Interviewer: How does a nanobody grip a mostly helical surface where acidic and basic side chains lie among hydrophobic ones? That is the problem on this bacterial ParB/Spo0J HTH domain-containing protein.

The target is: MAADFPRDLAEKIEAQKISYGAALSLRFLDETGREAACAFLEELRPSSSLMKEFAQHMVDISKKDGITAGEIIDGLKDITRARSSRKIKTEKVRHALRVRRFPLLTEKENELKDAVKKLSLSQNLSLNYPENMEGKKVSLVIRFKNIAELQKSLDEIKKKSDQLDEFLEIL

The starting nanobody, numbered sequentially rather than by an antibody scheme, is: EVQLVESGGGLVQPGGSLTLSCAASGFTFSTSLMAWYRQAPGKKRELVAVIYSAGNTYYMDSVKGRFTISRDNAKNSVYLQMNSLRAEDTAVYYCAANRIGEISRSWGQGTLVTVSS

Predicted structure:
């Protein structure tokens, strides 16, 4: 497996600086792009799962847009150079990369987010729609300690059924 | 400051043609994703076309084959050539930009296109 990577990536996998999942995408960049992407990921230190996701986004954006990984990373510098926590930087980087990679998905996500806000669900209710809009099923989670809370939540859901129907039409 | 200024809207007869222009300033245009949206009276704003930095394009189904989005990185401009116009194309058309690192789109003020005899 490591023999299928450029030497620079193989060394970083062995040193546990770059996850194997991220390297599977990064190998499609040229040497300069790999150097920039690795330095970025090593500095940001996202989770292994997010490292893989960010690598996939950078490669796909680079391929679709015809821009280099270095140019992508330069565009993120206002986020990465800010005086904020690594967690906040990671969240903003994730959002910025997803917005650029999936422009139609981001548009639908914003519309759904507004629709959820208009529903004004009680805090013990949450409405979850499919990640990356893969599918049309939604999940409604009710958190309750007793039957009275459950019954109150069910009454709220019944009252808001027209608004929920409008939400499902966006999907 | 990001500025997007649309122009070229007007009144046109069904079957006619119109070219919209959008002049951009205040950001790195050549690496930005550019798009046209439209909003008809009483309707939600909808995506019409997207053009990526490398020139790849995407169109909504109802405008495919009739509309062409293009960009000129030297002039920091994006264009929408609209042919075979129909009454349902009547809308305010908006230029939009998504810079790398931007979490929401930047918008122009819009230009009105009216398709009517």
């Amino acid at each position: 497996m490591a023999a299928d990577f450029p030497r620079d990536l193989a060394e970083k996998i062995e040193a546990q600086k770059i996850s194997y999942g991220a390297a599977l995408s990064l190998r499609f960049l040229d040497e300069t792009g790999r150097e920039a992407a690795c330095a970025f990921l090593e500095e940001l230190r996202p989770s292994s799962s997010l490292m893989k996701e960010f690598a996939q986004h950078m490669v796909d954006i680079s391929k679709k847009d015809g821009i280099t990984a270095g140019e992508i990373i330069d565009g993120l510098k206002d986020i990465t150079r800010a005086r904020s926590s690594r967690k906040i930087k990671t969240e903003k980087v994730r959002h910025a990369l997803r917005v650029r990679r999936f422009p139609l998905l981001t548009e639908k996500e914003n519309e759904l987010k507004d629709a959820v806000k208009k529903l004004s669900l009680s805090q013990n209710l949450s409405l979850n729609y499919p990640e990356n809009m893969e599918g049309k099923k939604v999940s409604l989670v009710i958190r309750f300690k007793n039957i009275a809370e459950l019954q109150k939540s069910l009454d709220e859901i019944k009252k808001k059924s027209d608004q929920l129907d409008e939400f499902l039409e966006i999907l | 400051e990001v500025q997007l200024v649309e122009s070229g809207g007007g009144l046109v007869q069904p079957g006619g043609s119109l070219t919209l222009s959008c002049a951009a300033s205040g950001f790195t245009f050549s690496t930005s994703l550019m798009a046209w949206y439209r909003q008809a009276p009483g309707k939600k704003r909808e995506l019409v076309a997207v053009i990526y930095s490398a020139g790849n394009t995407y169109y909504m189904d109802s405008v495919k084959g009739r509309f062409t989005i293009s960009r000129d990185n030297a002039k920091n401009s994006v264009y929408l050539q609209m042919n075979s116009l129909r009454a349902e194309d009547t809308a305010v058309y908006y230029c939009a930009a998504n810079r790398i690192g931007e979490i929401s789109r930047s918008w122009g003020q819009g230009t009105l296109v009216t398709v009517s005899s």

Designer: It has to cover nonpolar surface while finding partners for the charges it takes out of water. Every structure and outcome here is computed, and none is a measured affinity. Each candidate carries replacements in the binder and is compared with the working design, the best so far.

Interviewer: What does p.Tyr52Phe do in CDR2?

Designer: It is predicted to bind worse. Tyr52 rests against the target's Lys64 and Asp65, whereas the phenylalanine candidate cannot be placed reliably. Only the hydroxyl is removed, which suggests that it matters, though the starting contacts don't show why.

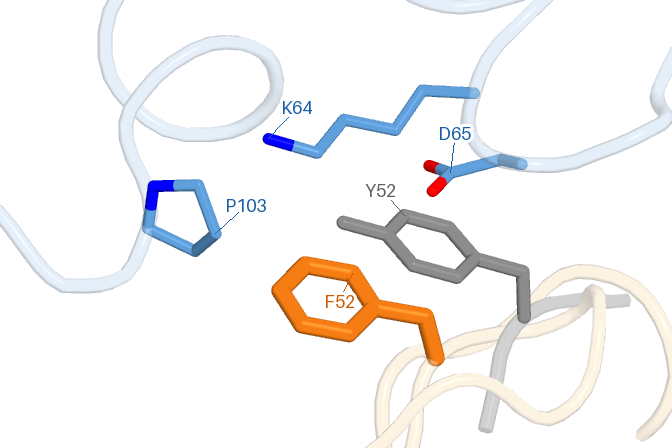
The p.Tyr52Phe site, with the old side chain gray, the new one orange, and target Lys64, Asp65 and Pro103 blue. Only one of the repeated predictions is pictured each time, with dashes for its possible hydrogen bonds; the text goes by what most predictions agree on, which may be fewer bonds.

Interviewer: And p.Ser53His + p.Ile100Arg?

Designer: That candidate is expected to be a much weaker binder, and its position on the target is uncertain. Ser53 in CDR2 hydrogen-bonds to target Asp65 and Arg100, while Ile100 in CDR3 lies against target Ile67, Ile72, Gly75 and Arg100. Histidine may crowd the first site, and arginine may bring unwelcome charge to the second, but their effects can't be separated.

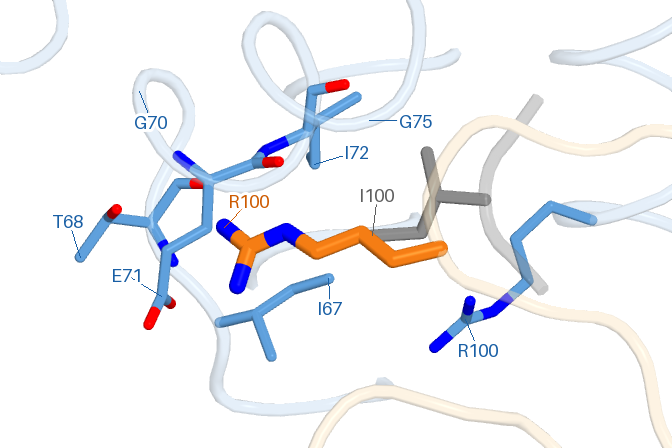
The p.Ile100Arg replacement laid onto the earlier design's pose, near target Ile67, Ile72, Gly75 and Arg100.

Interviewer: What about p.Ser32Trp in CDR1?

Designer: It is computed to be strongly unfavorable. Ser32 only grazes the target's Arg100, and with tryptophan no dependable complex emerges. The large ring may be hard to accommodate in this design.

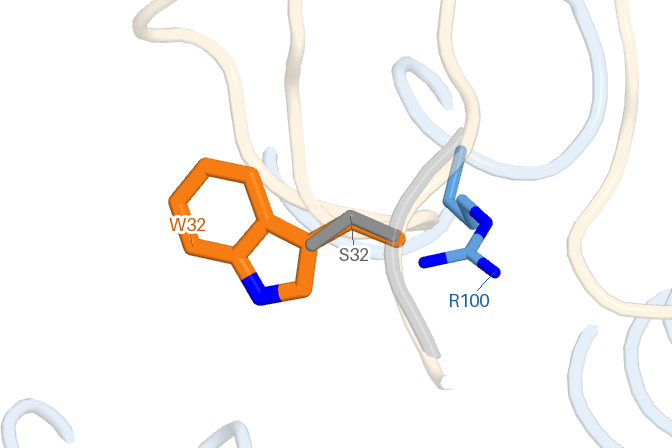
The p.Ser32Trp replacement laid onto the earlier design's pose, with target Arg100.

Interviewer: How does p.Tyr58Lys + p.Asn98His fare?

Designer: The pair is predicted to bind better, and this becomes the working design. In CDR2, Tyr58 touches target Leu104, while lysine finds no lasting partner. In CDR3, Asn98 merely brushes target Val99 and Arg100, while histidine settles against both. Binder Leu33 loses its contact with that arginine. The histidine ring plausibly fills spare room, but this candidate alone can't assign the credit.

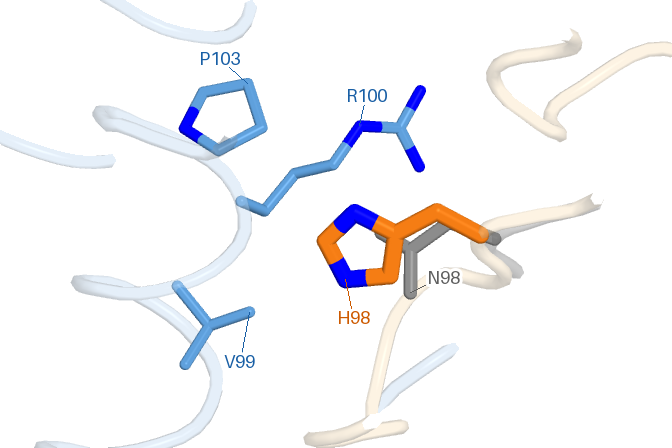
The p.Asn98His site, with target Val99, Arg100 and Pro103.

Interviewer: What happens with p.Ile100Asn + p.Arg105Trp?

Designer: Together they are predicted to be neutral, so neither is kept. Asn100 trades isoleucine's contacts with target Ile67, Ile72 and Gly75 for a hydrogen bond to the backbone of target Glu71. Trp105 gives up arginine's salt bridge to target Glu107 and leans on target Val99. Binder Leu33, Leu47 and Val50 gain contacts, while binder Tyr52 leaves target Lys64. The gains and losses may cancel.

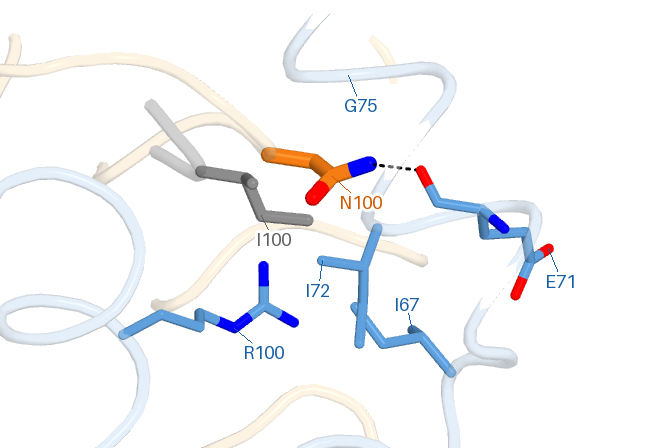
The p.Ile100Asn site, with target Ile67, Glu71, Ile72, Gly75 and Arg100.

Interviewer: And p.His98Asn by itself?

Designer: It is predicted to bind more weakly. Histidine's close fit against target Val99 and Arg100 shrinks to a glancing touch, although binder Leu33 and Ser53 regain contacts. Because binder Lys58 is still present, this isolates a benefit from His98, which stays.

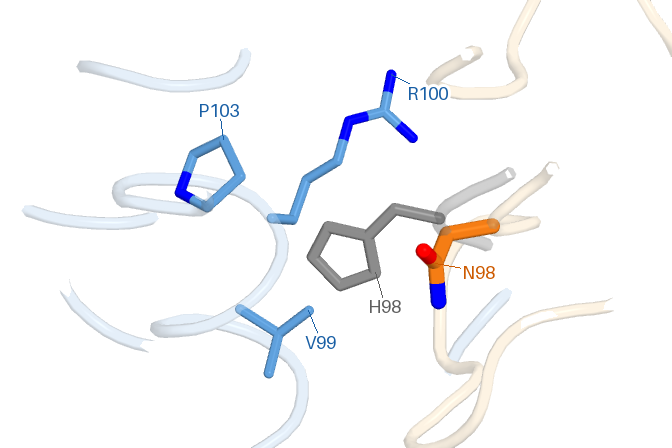
The p.His98Asn site, with target Val99, Arg100 and Pro103.

Interviewer: Next door in CDR3, what does p.Arg99Gln do?

Designer: Predicted binding is about the same, and Arg99 is retained. Either side chain only skims the target's Arg100, so the charge appears to matter little in this design.

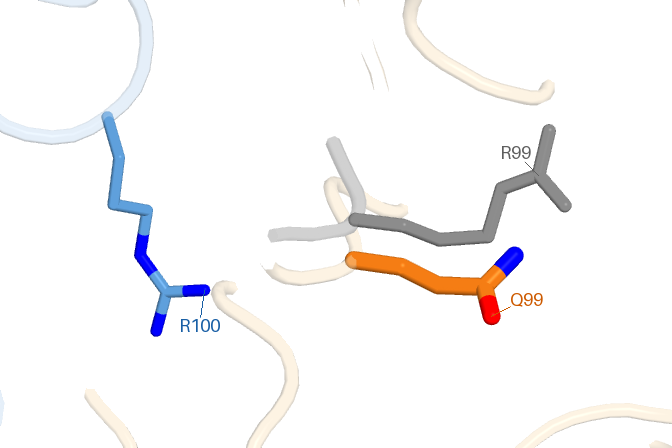
The p.Arg99Gln site, with target Arg100.

Interviewer: What of p.Ala54Glu in CDR2?

Designer: It is predicted to be highly deleterious. The backbone of Ala54 hydrogen-bonds to that of target Asp65. Glutamate keeps this bond, presses against target Asp65 and Gly66, and bonds to the Gly66 backbone. Elsewhere, binder Leu33, Leu47 and Val50 gain contacts, and binder Tyr52 loses target Lys64. The cost of putting a carboxylate beside an aspartate may outweigh all the added contact.

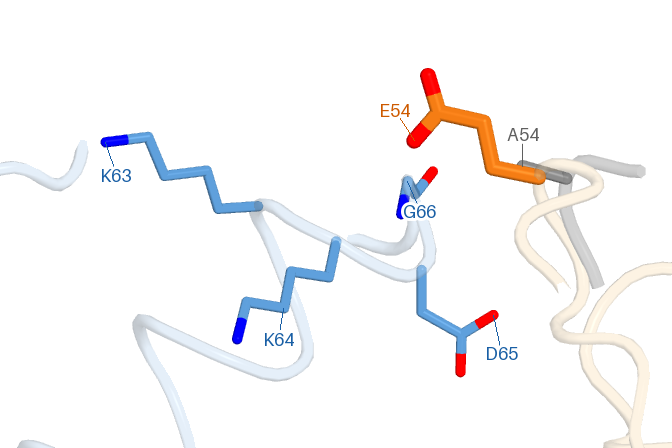
The p.Ala54Glu site, with target Lys63, Lys64, Asp65 and Gly66.

Interviewer: How about p.Ile100Leu?

Designer: This candidate is predicted to bind far worse. Leucine still meets target Ile67 and Ile72, but exchanges Gly75 for Arg100, and binder Leu33 and Ser53 gain contacts. Moving the side chain's branch point may alter the fit or the loop's shape, but the contacts don't explain so large a drop.

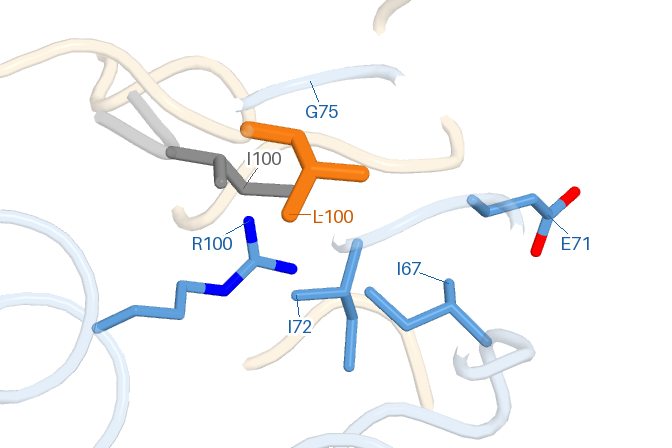
The p.Ile100Leu site, with target Ile67, Glu71, Ile72, Gly75 and Arg100.

Interviewer: What does p.Ser32Trp do in the current working design?

Designer: Here it is computed to be favorable, and it is carried forward. Like serine, tryptophan hardly reaches target Arg100, and the changes lie elsewhere. Binder Leu33 moves from target Pro103 to Arg100, and framework Leu47 gains target Pro103 and Glu107. Binder Asn56 loses its bond to the backbone of target Lys64, and binder Ile100 loses target Ile67.

The ring may act indirectly, by adjusting how the nanobody sits. The same replacement is strongly unfavorable in the starting design, so its predicted value depends on binder Lys58, His98 or both.

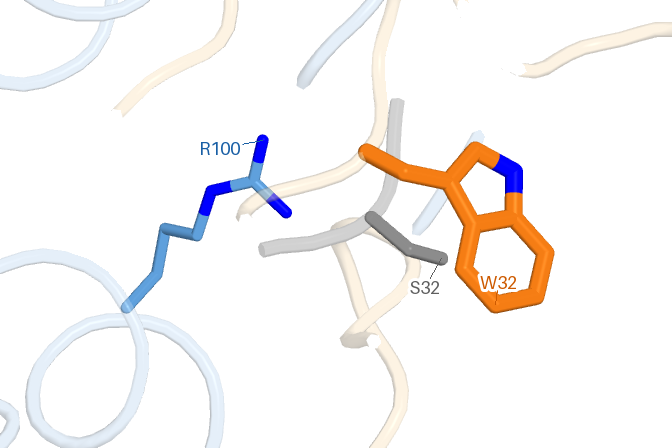
The p.Ser32Trp site, with target Arg100.

Interviewer: And p.Arg99Gln on that background?

Designer: Now it is expected to give a much weaker binder. Arg99 still has only a marginal contact with target Arg100, yet the glutamine candidate has no trustworthy placement. Direct contacts don't account for this. Binder Trp32 is the only sequence difference from the neutral case, so perhaps Arg99 helps organize the loops once that ring is present.

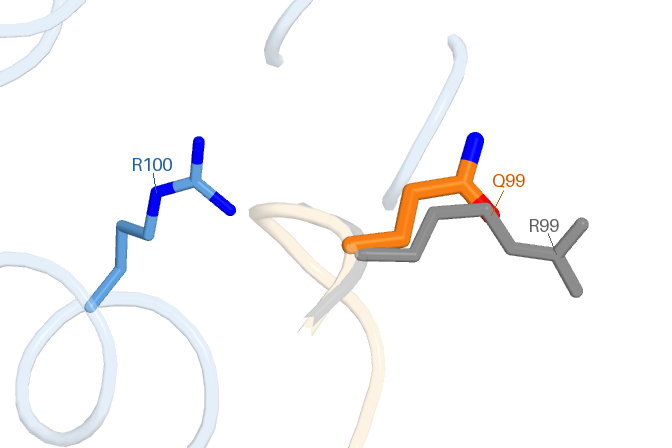
The p.Arg99Gln replacement laid onto the earlier design's pose, with target Arg100.

Interviewer: What comes of p.Ala54Ser + p.His98Asn?

Designer: The combination is computed to be very unfavorable, with no convincing bound arrangement. In the working design, Ala54 touches target Asp65 and shares a backbone hydrogen bond with target Lys64. His98 lies against target Val99 and Arg100, bonding to the arginine through both backbone and side chain. Either replacement could be responsible.

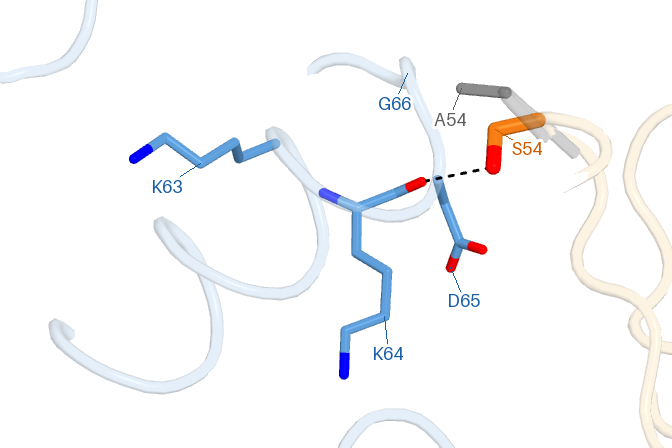
The p.Ala54Ser site in the paired candidate, with target Lys63, Lys64, Asp65 and Gly66.

Interviewer: Then what about p.Ala54Ser alone?

Designer: It too is predicted to bind much more weakly. Serine stays against target Asp65 and bonds to the backbone of target Lys64, while its own backbone switches partner from Lys64 to Asp65. Binder Asn56 exchanges its packing against that lysine for a hydrogen bond, and binder Tyr52 and His98 lose hydrogen bonds to target Arg100. Taken with the glutamate result, this suggests that larger, polar side chains here make local bonds at the expense of the wider fit.

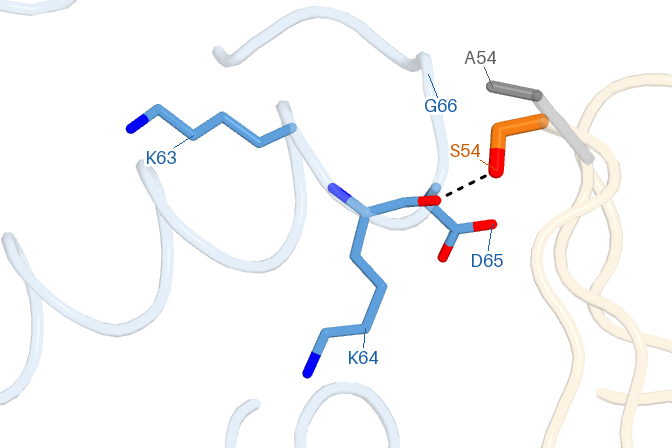
The p.Ala54Ser site, with target Lys63, Lys64, Asp65 and Gly66.

Interviewer: How does p.Tyr52Gln compare?

Designer: Far worse binding is predicted, and the complex can't be modelled with confidence. In this working design, Tyr52 lays its ring against target Lys64 and Asp65 and hydrogen-bonds to the backbone of target Arg100 and Arg101. Glutamine offers polarity without the ring, and phenylalanine the ring without the hydroxyl, so the site seems to need both.

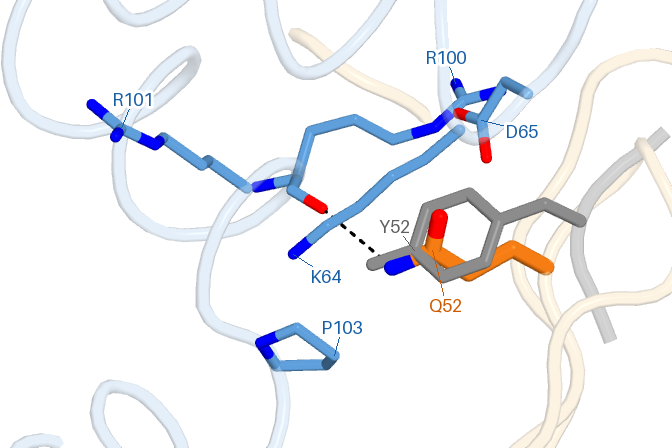
The p.Tyr52Gln site, with target Lys64, Asp65, Arg100, Arg101 and Pro103.

Interviewer: And p.Lys58Leu?

Designer: That replacement is predicted to be beneficial, and it is kept. Lys58 sits near the target's Lys64, positive beside positive, whereas leucine rests on target Pro103. Relief of repulsion and a new nonpolar contact probably outweigh the loss of the salt bridge between binder Arg105 and target Glu107.

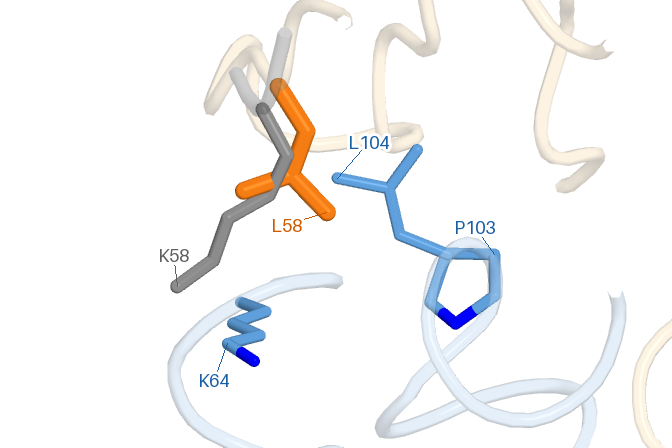
The p.Lys58Leu site, with target Lys64, Pro103 and Leu104.

Interviewer: Which design ranks highest overall?

Designer: The one that differs from the start by p.Ser32Trp + p.Tyr58Leu + p.Asn98His. It is predicted to bind far more tightly than the starting nanobody, and its interface is modelled with confidence.

Its sequence is: EVQLVESGGGLVQPGGSLTLSCAASGFTFSTWLMAWYRQAPGKKRELVAVIYSAGNTLYMDSVKGRFTISRDNAKNSVYLQMNSLRAEDTAVYYCAAHRIGEISRSWGQGTLVTVSS

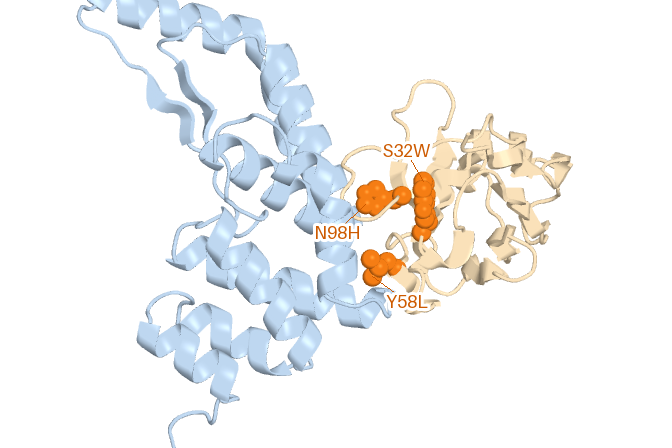
The whole final complex, with the target pale blue, the binder pale orange, and the side chains that differ from the start as orange spheres.

Interviewer: So what does this target want from a binder?

Designer: The predictions favor a hydrogen-bonded center around the target's Asp65 and Arg100. On the binder, that means a tyrosine at 52 reaching both, a serine at 53 bonding to the aspartate, and a histidine at 98 joining the Thr31 backbone in holding the arginine. Framework Tyr37 adds a bond to target Glu107.

Around that center they favor nonpolar side chains. Binder Leu47, Val50 and Leu58 gather on target Pro103, and binder Leu33, Ile100 and Ile103 meet target Arg100, Ile72 and His95, respectively. At binder position 100, isoleucine is much preferred to leucine, although asparagine is tolerated when paired with Trp105.

They also favor keeping a small alanine at binder position 54, and avoiding glutamate or serine there, lysine at 58, and the loss of either ring or hydroxyl at 52. Binder positions 32 and 99 need judging in context, however little they touch the target: tryptophan at 32 is favored only after the changes at 58 and 98, and with it in place the predictions favor keeping arginine at 99.